Side-chain swaps in a nanobody against a PqqD family protein

A surface that mixes oily side chains, acidic groups and exposed strand backbone asks several things of a binder at once: cover the nonpolar parts, accommodate the charges, and replace the hydrogen bonds that water would otherwise make. The target here, a PqqD family protein from Bacillaceae, presents such a surface. All structures and binding outcomes below are computed predictions, not measurements.

Target sequence: MTKFVKTKEYEASQFDDEWVILNTDQFTATKVNEVGGFCWGLLDNEHTVDSIAEEVKQHFEIVEDTESFKHDIDQFLKELHRYGLVTNVS

Starting nanobody: QVQLVETGGGLVQPGGSLRLSCTASGFTVRDSDMYWVRQAPGKGLEWLSGIEGGGGPISYARSVKGRFTISRDNAKNTLYLQMNSLQPDDTAVYFCVKAKRISRFATLFPYWGQGTQVTVSS

The predicted pose of the binder on its target:
Amino acid sequence: MTKFVKTKEYEASQFDDEWVILNTDQFTATKVNEVGGFCWGLLDNEHTVDSIAEEVKQHFEIVEDTESFKHDIDQFLKELHRYGLVTNVS
Amino acid sequence: QVQLVETGGGLVQPGGSLRLSCTASGFTVRDSDMYWVRQAPGKGLEWLSGIEGGGGPISYARSVKGRFTISRDNAKNTLYLQMNSLQPDDTAVYFCVKAKRISRFATLFPYWGQGTQVTVSS
Repeated sequence: MTKFVKTKEYEASQFDDEWVILNTDQFTATKVNEVGGFCWGLLDNEHTVDSIAEEVKQHFEIVEDTESFKHDIDQFLKELHRYGLVTNVS
Repeated sequence: QVQLVETGGGLVQPGGSLRLSCTASGFTVRDSDMYWVRQAPGKGLEWLSGIEGGGGPISYARSVKGRFTISRDNAKNTLYLQMNSLQPDDTAVYFCVKAKRISRFATLFPYWGQGTQVTVSS
């Protein structure tokens, strides 16, 4: 099961109820909404898609279908990896 | 090809005003989430203002709220930033940025113009 963890090279700023995360190595900016920001915070430690999805659903009391929600989390983490904000660990 | 070109920078005295323009090609400003960002000498990037596509919400950073106004002219495919009551600490390179939604939870800013210099000095 693939685990993700945030990279060390970033700066984050709050913008209204969202966050802007700057990748200081690649000079890219990403804005995350409240749920995305929570996920980002969890990634101080290694997590799988499943463990992120479980924590997010519990924290926000989300009632969406679990497999559909995991898919959305998977897509989010893969995009963050693509743009250098998280890395994979085995 | 997405292209953004900023113009309208220059030297202005404290208390003065400037209007920046960002002319876009390769996409429609009306339908896009767009932002103004600045970088002061030797400093990091500072997000200033954004406008969502389709006439969606406008936002401002606290540091510029009340002094700066973002707008667009869809016929000219151009984004504007009206800057009033300029002070020396507004001196920076100002960039126009187009967003790209990448997931349900995140938006990226991959398309930047070259920037236009604004200098506020007596």

Numbering runs sequentially along each chain, not by an antibody scheme, and residues belong to the nanobody unless labelled as the target's. At the start, CDR3 makes most of the contacts, lying against the target's helices and pairing with its backbone. Each round modifies the current lead, the best design so far.

1. Our model suggests that R101P+F105W greatly enhances recognition of the target. Position 101 has no steady contact before or after. W105 keeps phenylalanine's backbone hydrogen bond to target N33 and its place among target V35, F69, D72, I73 and F76. The larger ring may fill this site better, and proline may stiffen the loop, but their effects cannot be separated. Elsewhere, framework residues L45, W47 and R62 gain contacts with target V20, K31 and D16, respectively, while Y35 and R104 lose hydrogen bonds. Both swaps are carried forward.

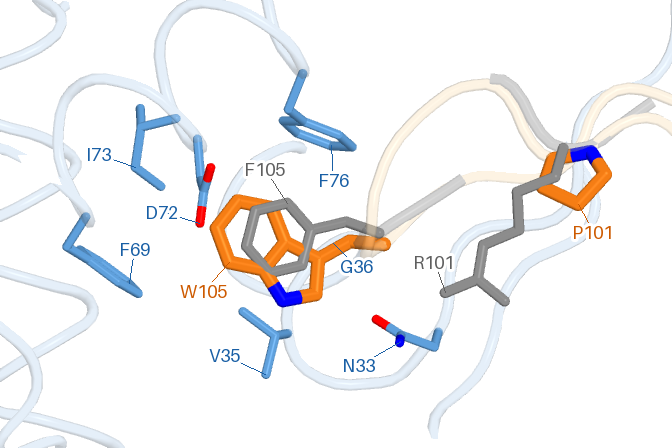
F105W and R101P, with old side chains gray, new ones orange, and target residues including N33, V35, F69, I73 and F76 blue. Here and below, any dashes link polar atoms that lie close in one sampled model; the discussion ignores those that don't recur across predictions.

2. G55S+S103A versus the current lead: much weaker predicted binding. Position 55 makes no steady contact, while A103 still touches target F76 and adds target E79. The framework contacts gained in round 1 give way to others, which may matter more than the local gain. Neither swap is kept.

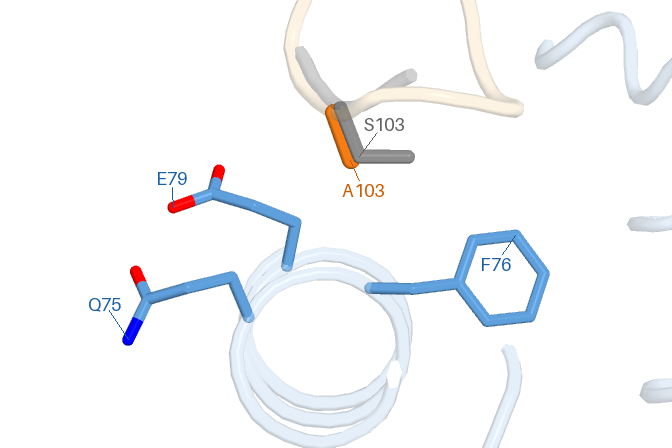
S103A beside target Q75, F76 and E79.

3. If I102R+F109I is introduced, binding is expected to weaken sharply. I102 rests against target E79 and Y83, whereas arginine finds no steady partner despite the nearby acid. I109 keeps the backbone bond to target A29 but loses target K31. Lost packing at both positions plausibly explains the drop, and the lead stands.

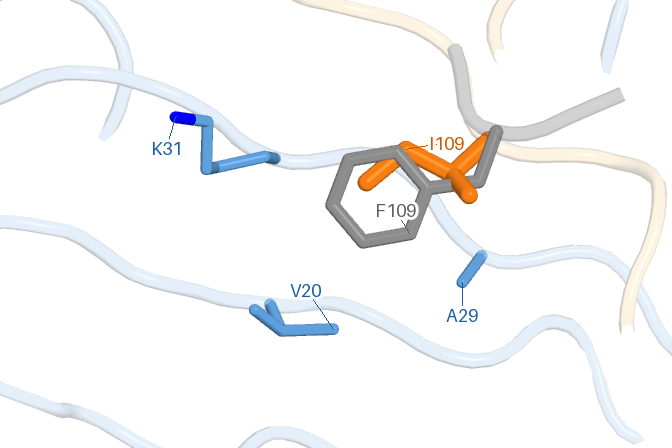
F109I beside target V20, A29 and K31.

4. Judged against the current lead, the R104S+T107S variant's predicted hold is far looser. Serine trades the salt bridges of R104 with target E64 and D72 for a backbone hydrogen bond to target N33. S107 preserves backbone pairing with target K31, but the nanobody shifts position. Lost charge pairing is a likely contributor, and the pair is discarded.

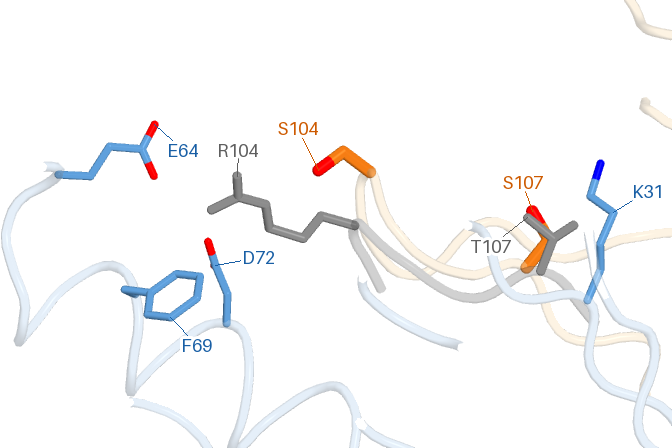
R104S and T107S with target K31, E64, F69 and D72.

5. Modelled engagement by the R104K+L108I variant wanes steeply. Lysine keeps the salt bridge to target D72 but not to target E64, suggesting that charge alone cannot replace arginine's reach and forked tip. I108 adds target T30 to its contact with target Y83, and framework contacts rearrange, so the blame cannot be assigned to one swap. The lead is unchanged.

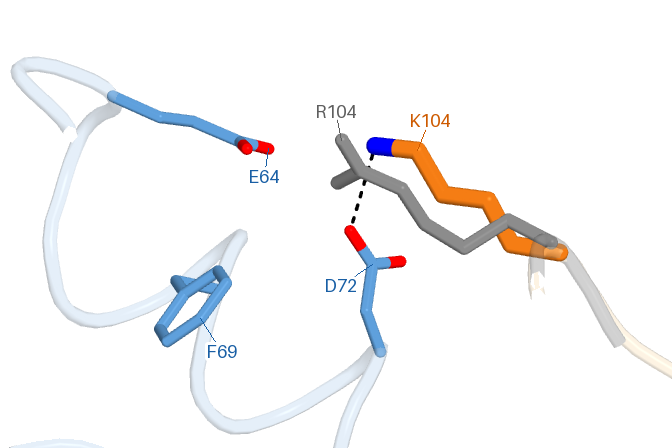
R104K with target E64, F69 and D72.

6. For R104S+A106V, predicted binding is lower. S104 merely grazes target N33, the salt bridges vanish, and the binding orientation moves again. V106 touches target E79 as well as target F76, apparently too little to compensate. Both swaps are dropped.

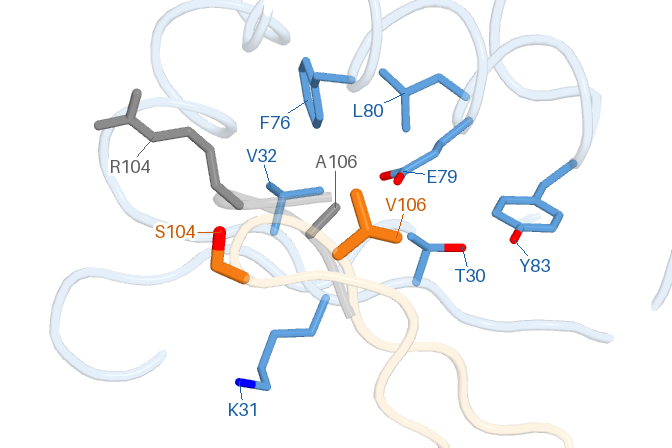
A106V and R104S, with target residues including V32, F76, E79 and L80.

7. Our model suggests that R104N+W105D severely hinders recognition. The complex cannot be placed reliably, so there are no new contacts to read. Chemically, the pair removes a positive charge facing target acids and puts a carboxylate where a ring lay among nonpolar side chains, both probably costly. The lead stays.

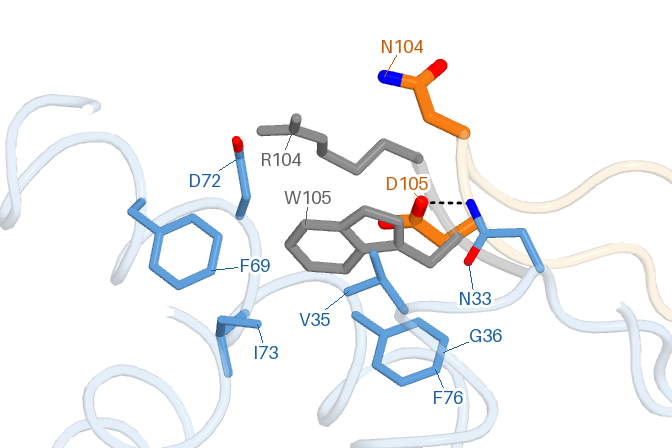
W105D and R104N, with target residues including V35, F69, D72 and F76.

8. G55S+P110Q versus the current lead: much stronger predicted binding. Neither position touches the target steadily before or after, so contacts do not explain the gain. Removing proline might let CDR3 settle more comfortably, but that is conjecture. G55S also appeared in the losing pair of round 2, a reminder that a pair's result is no verdict on each member. Both swaps join the lead.

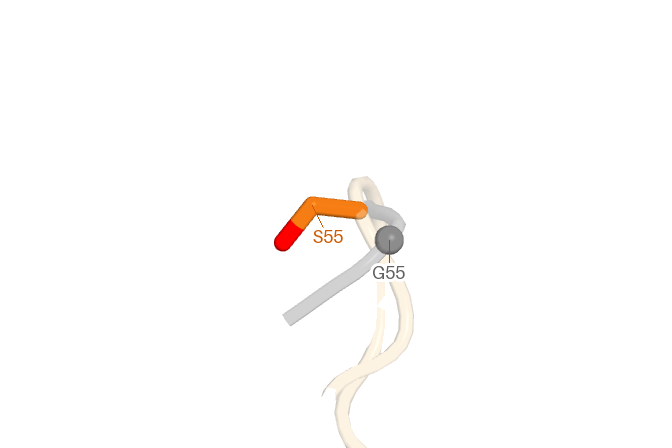
G55S, with no target residue close enough to draw.

9. If S103V+F109H is introduced, binding is predicted to fall substantially. In the lead, S103 touches target F76, and F109 lies against target V20, A29 and K31. The variant yields no trustworthy bound arrangement. Branching at 103 or a more polar ring at 109 could be responsible, and neither is adopted.

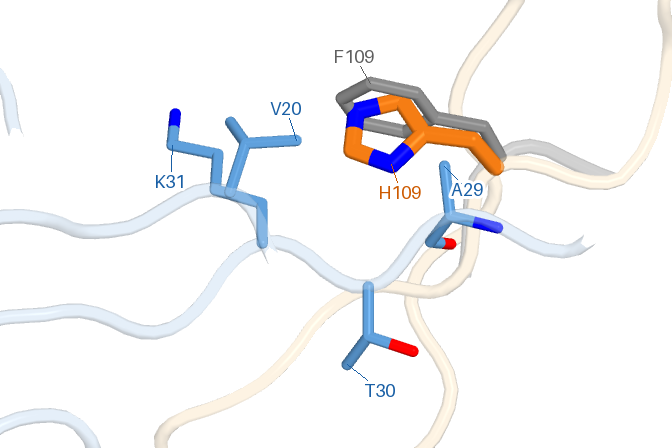
F109H with target V20, A29, T30 and K31.

10. Against the current lead, the modelled hold of G54R+L108I is looser. Position 54 has no lasting contact either way. I108 again reaches both target T30 and Y83, so touching more residues does not guarantee a better result. The contacts leave the loss unexplained, and the pair is set aside.

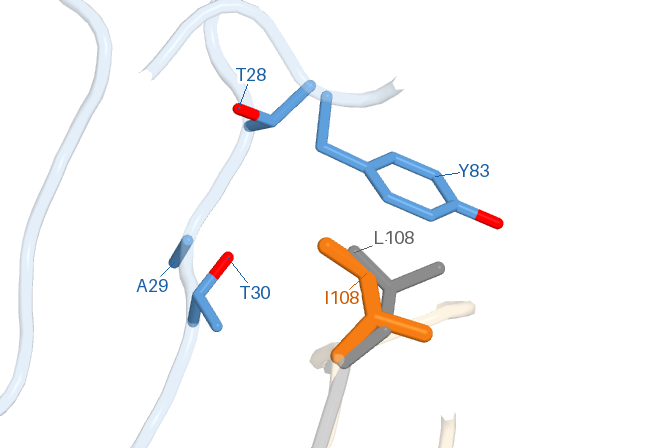
L108I with target T28, A29, T30 and Y83.

11. Predicted engagement by the S103M+A106E variant wanes. M103 keeps the contact with target F76, while E106 touches that ring and adds target T30 and V32. Glutamate gains no salt bridge there, so taking its charge out of water may cost more than the packing returns. The lead holds.

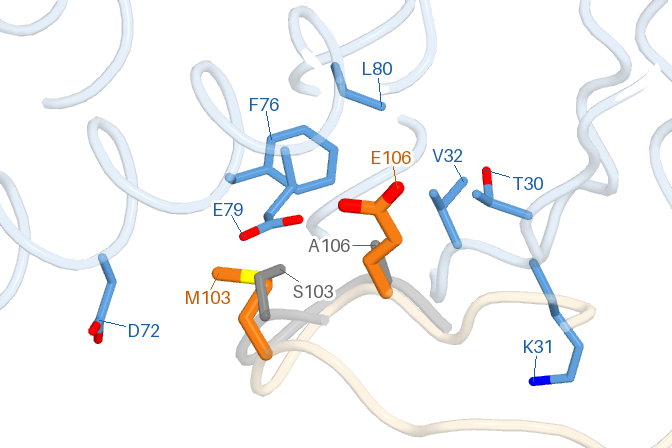
A106E and S103M, with target residues including T30, V32, F76 and E79.

12. For L108N+F109W, computed binding is much lower. N108 still touches target Y83 and adds a hydrogen bond to the backbone of target A29. W109 keeps phenylalanine's partners, but W112 loses its contact with target A29. Less nonpolar surface at 108 or crowding at 109 may outweigh the new bond. Neither swap survives.

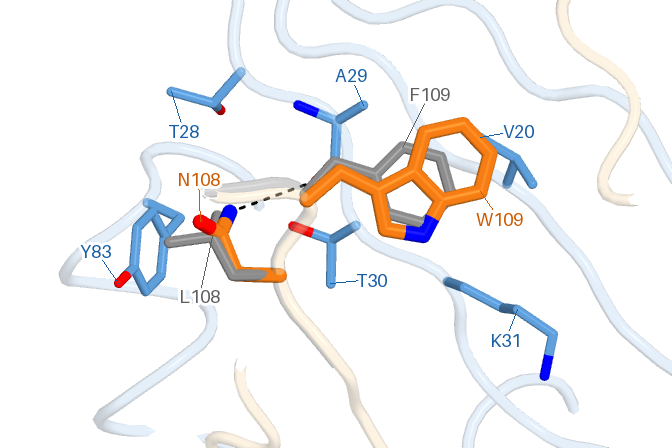
F109W and L108N, with target residues including V20, A29, K31 and Y83.

13. Our model suggests that I102L+L108V hinders recognition. L102 still meets target E79 and Y83, and V108 still meets target Y83. With the same partners retained, the cause is unclear, though the exact shape presented to that tyrosine may matter. The lead is retained.

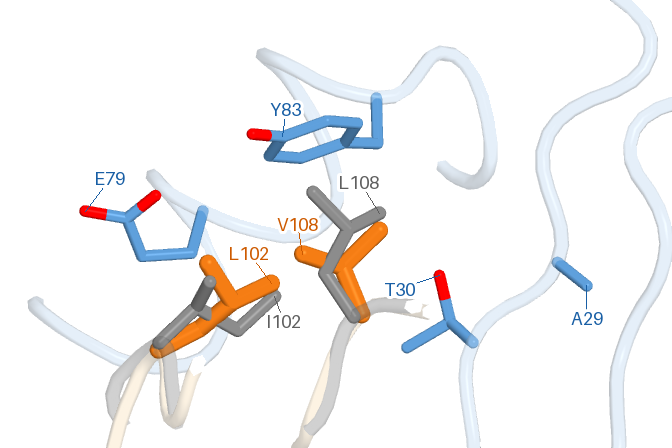
I102L and L108V with target A29, T30, E79 and Y83.

14. R104I+F109W versus the current lead: weaker in the prediction. Isoleucine touches target D72 but can form neither salt bridge. As in round 12, W109 preserves the local contacts while W112 leaves target A29. Either loss could contribute, and the pair is rejected.

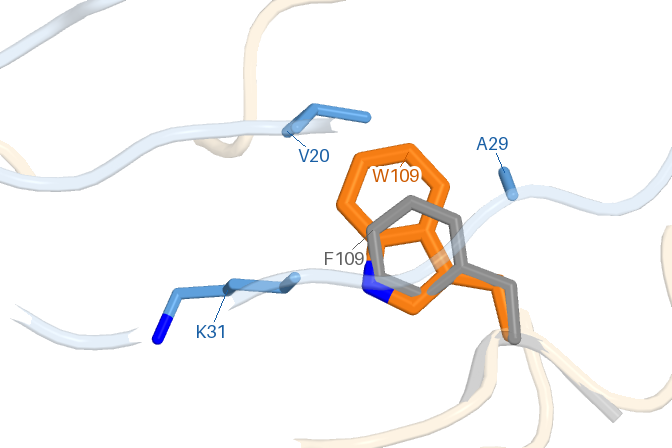
F109W beside target V20, A29 and K31.

15. If I102V+F109Y is introduced, binding is expected to weaken. V102 keeps target E79 and Y83, and Y109 keeps all of phenylalanine's contacts, so these offer no explanation. A smaller aliphatic group or a ring hydroxyl without a partner might carry a cost. Neither swap goes forward.

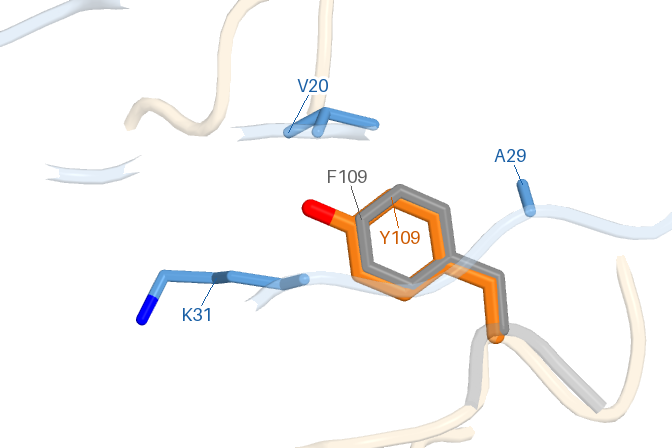
F109Y beside target V20, A29 and K31.

16. Judged against the current lead, the predicted hold of Y35L+F109S is looser. Position 35 only brushes the target in either form. S109 adds a hydrogen bond to target A29 but gives up target V20 and K31, and the nanobody shifts, moving L45 onto target L22 and T24. The missing ring may have helped set its orientation. The lead remains.

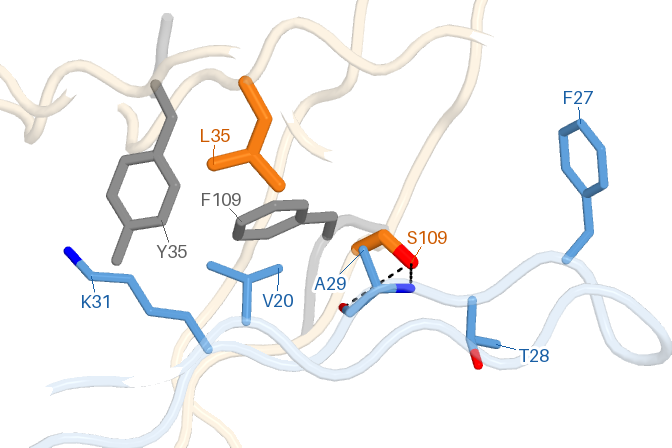
F109S and Y35L with target V20, F27, T28, A29 and K31.

17. Modelled engagement by the K100E+L108V variant declines. Position 100 has no steady partner, and V108 stays against target Y83. The contacts do not settle the cause, but valine covers less surface, and the charge reversal may be unwelcome near an acidic target. Both swaps are left behind.

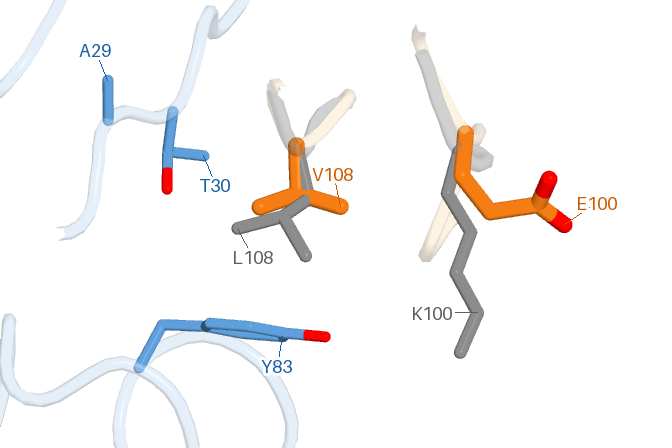
L108V and K100E with target A29, T30 and Y83.

18. For D31N+P57T, predicted binding is about steady. These CDR1 and CDR2 positions make no persistent target contact before or after, which is consistent with a neutral result. The lead is not replaced.

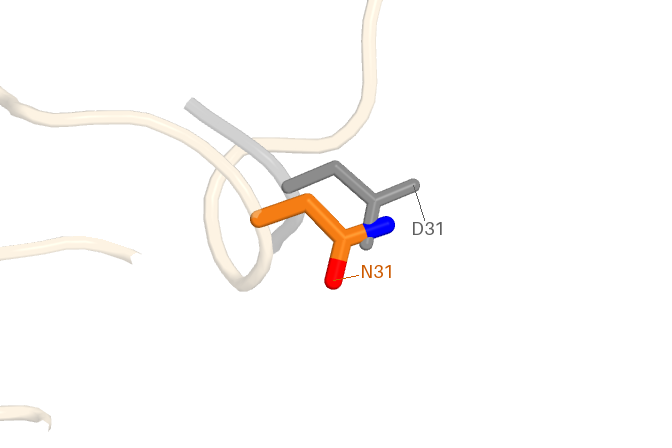
D31N, with no target residue close enough to draw.

19. Our model suggests that S103I+R104E hinders recognition. I103 still touches target F76, but E104 loses both salt bridges and only skims target N33, while I102 loses target E79. Repulsion from target E64 and D72 is a reasonable inference. The pair is not kept.

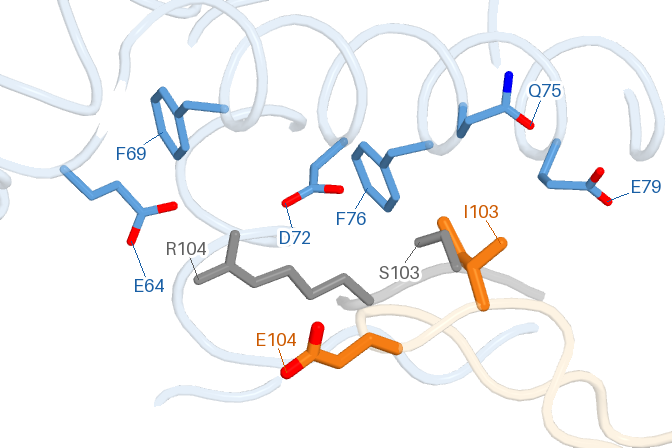
R104E and S103I, with target residues including E64, D72, F76 and E79.

The best design overall comes from round 8. It carries G55S+R101P+F105W+P110Q and is predicted to bind far better than the start, with a confidently modelled interface.

Final sequence: QVQLVETGGGLVQPGGSLRLSCTASGFTVRDSDMYWVRQAPGKGLEWLSGIEGGSGPISYARSVKGRFTISRDNAKNTLYLQMNSLQPDDTAVYFCVKAKPISRWATLFQYWGQGTQVTVSS

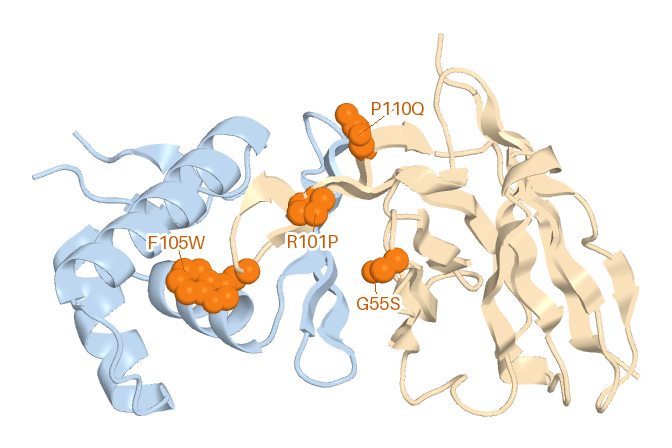
The whole final complex, with the target pale blue, the nanobody pale orange, and side chains that differ from the start as orange spheres.

What does this target want? Because every swap came paired with another, preferences at single positions are inferences. The predictions favor a CDR3 whose backbone pairs with target N33, K31 and A29 through positions 105, 107 and 109. They favor a large aromatic, tryptophan, at 105 among the target's helical side chains, arginine at 104 to bridge target E64 and D72, and phenylalanine at 109 over target V20, A29 and K31.

Around that core, they favor I102 and L108 against target Y83 and small residues, S103 and A106, against target F76, with support from framework L45, W47, R62 and W112. Positions without steady contacts also deserve attention, since S55, P101 and Q110 all arrived in improving pairs. The predictions argue against replacing R104, placing acids at 104 through 106, or reshaping 102, 103, 108 and 109, where even conservative swaps appeared only in losing pairs.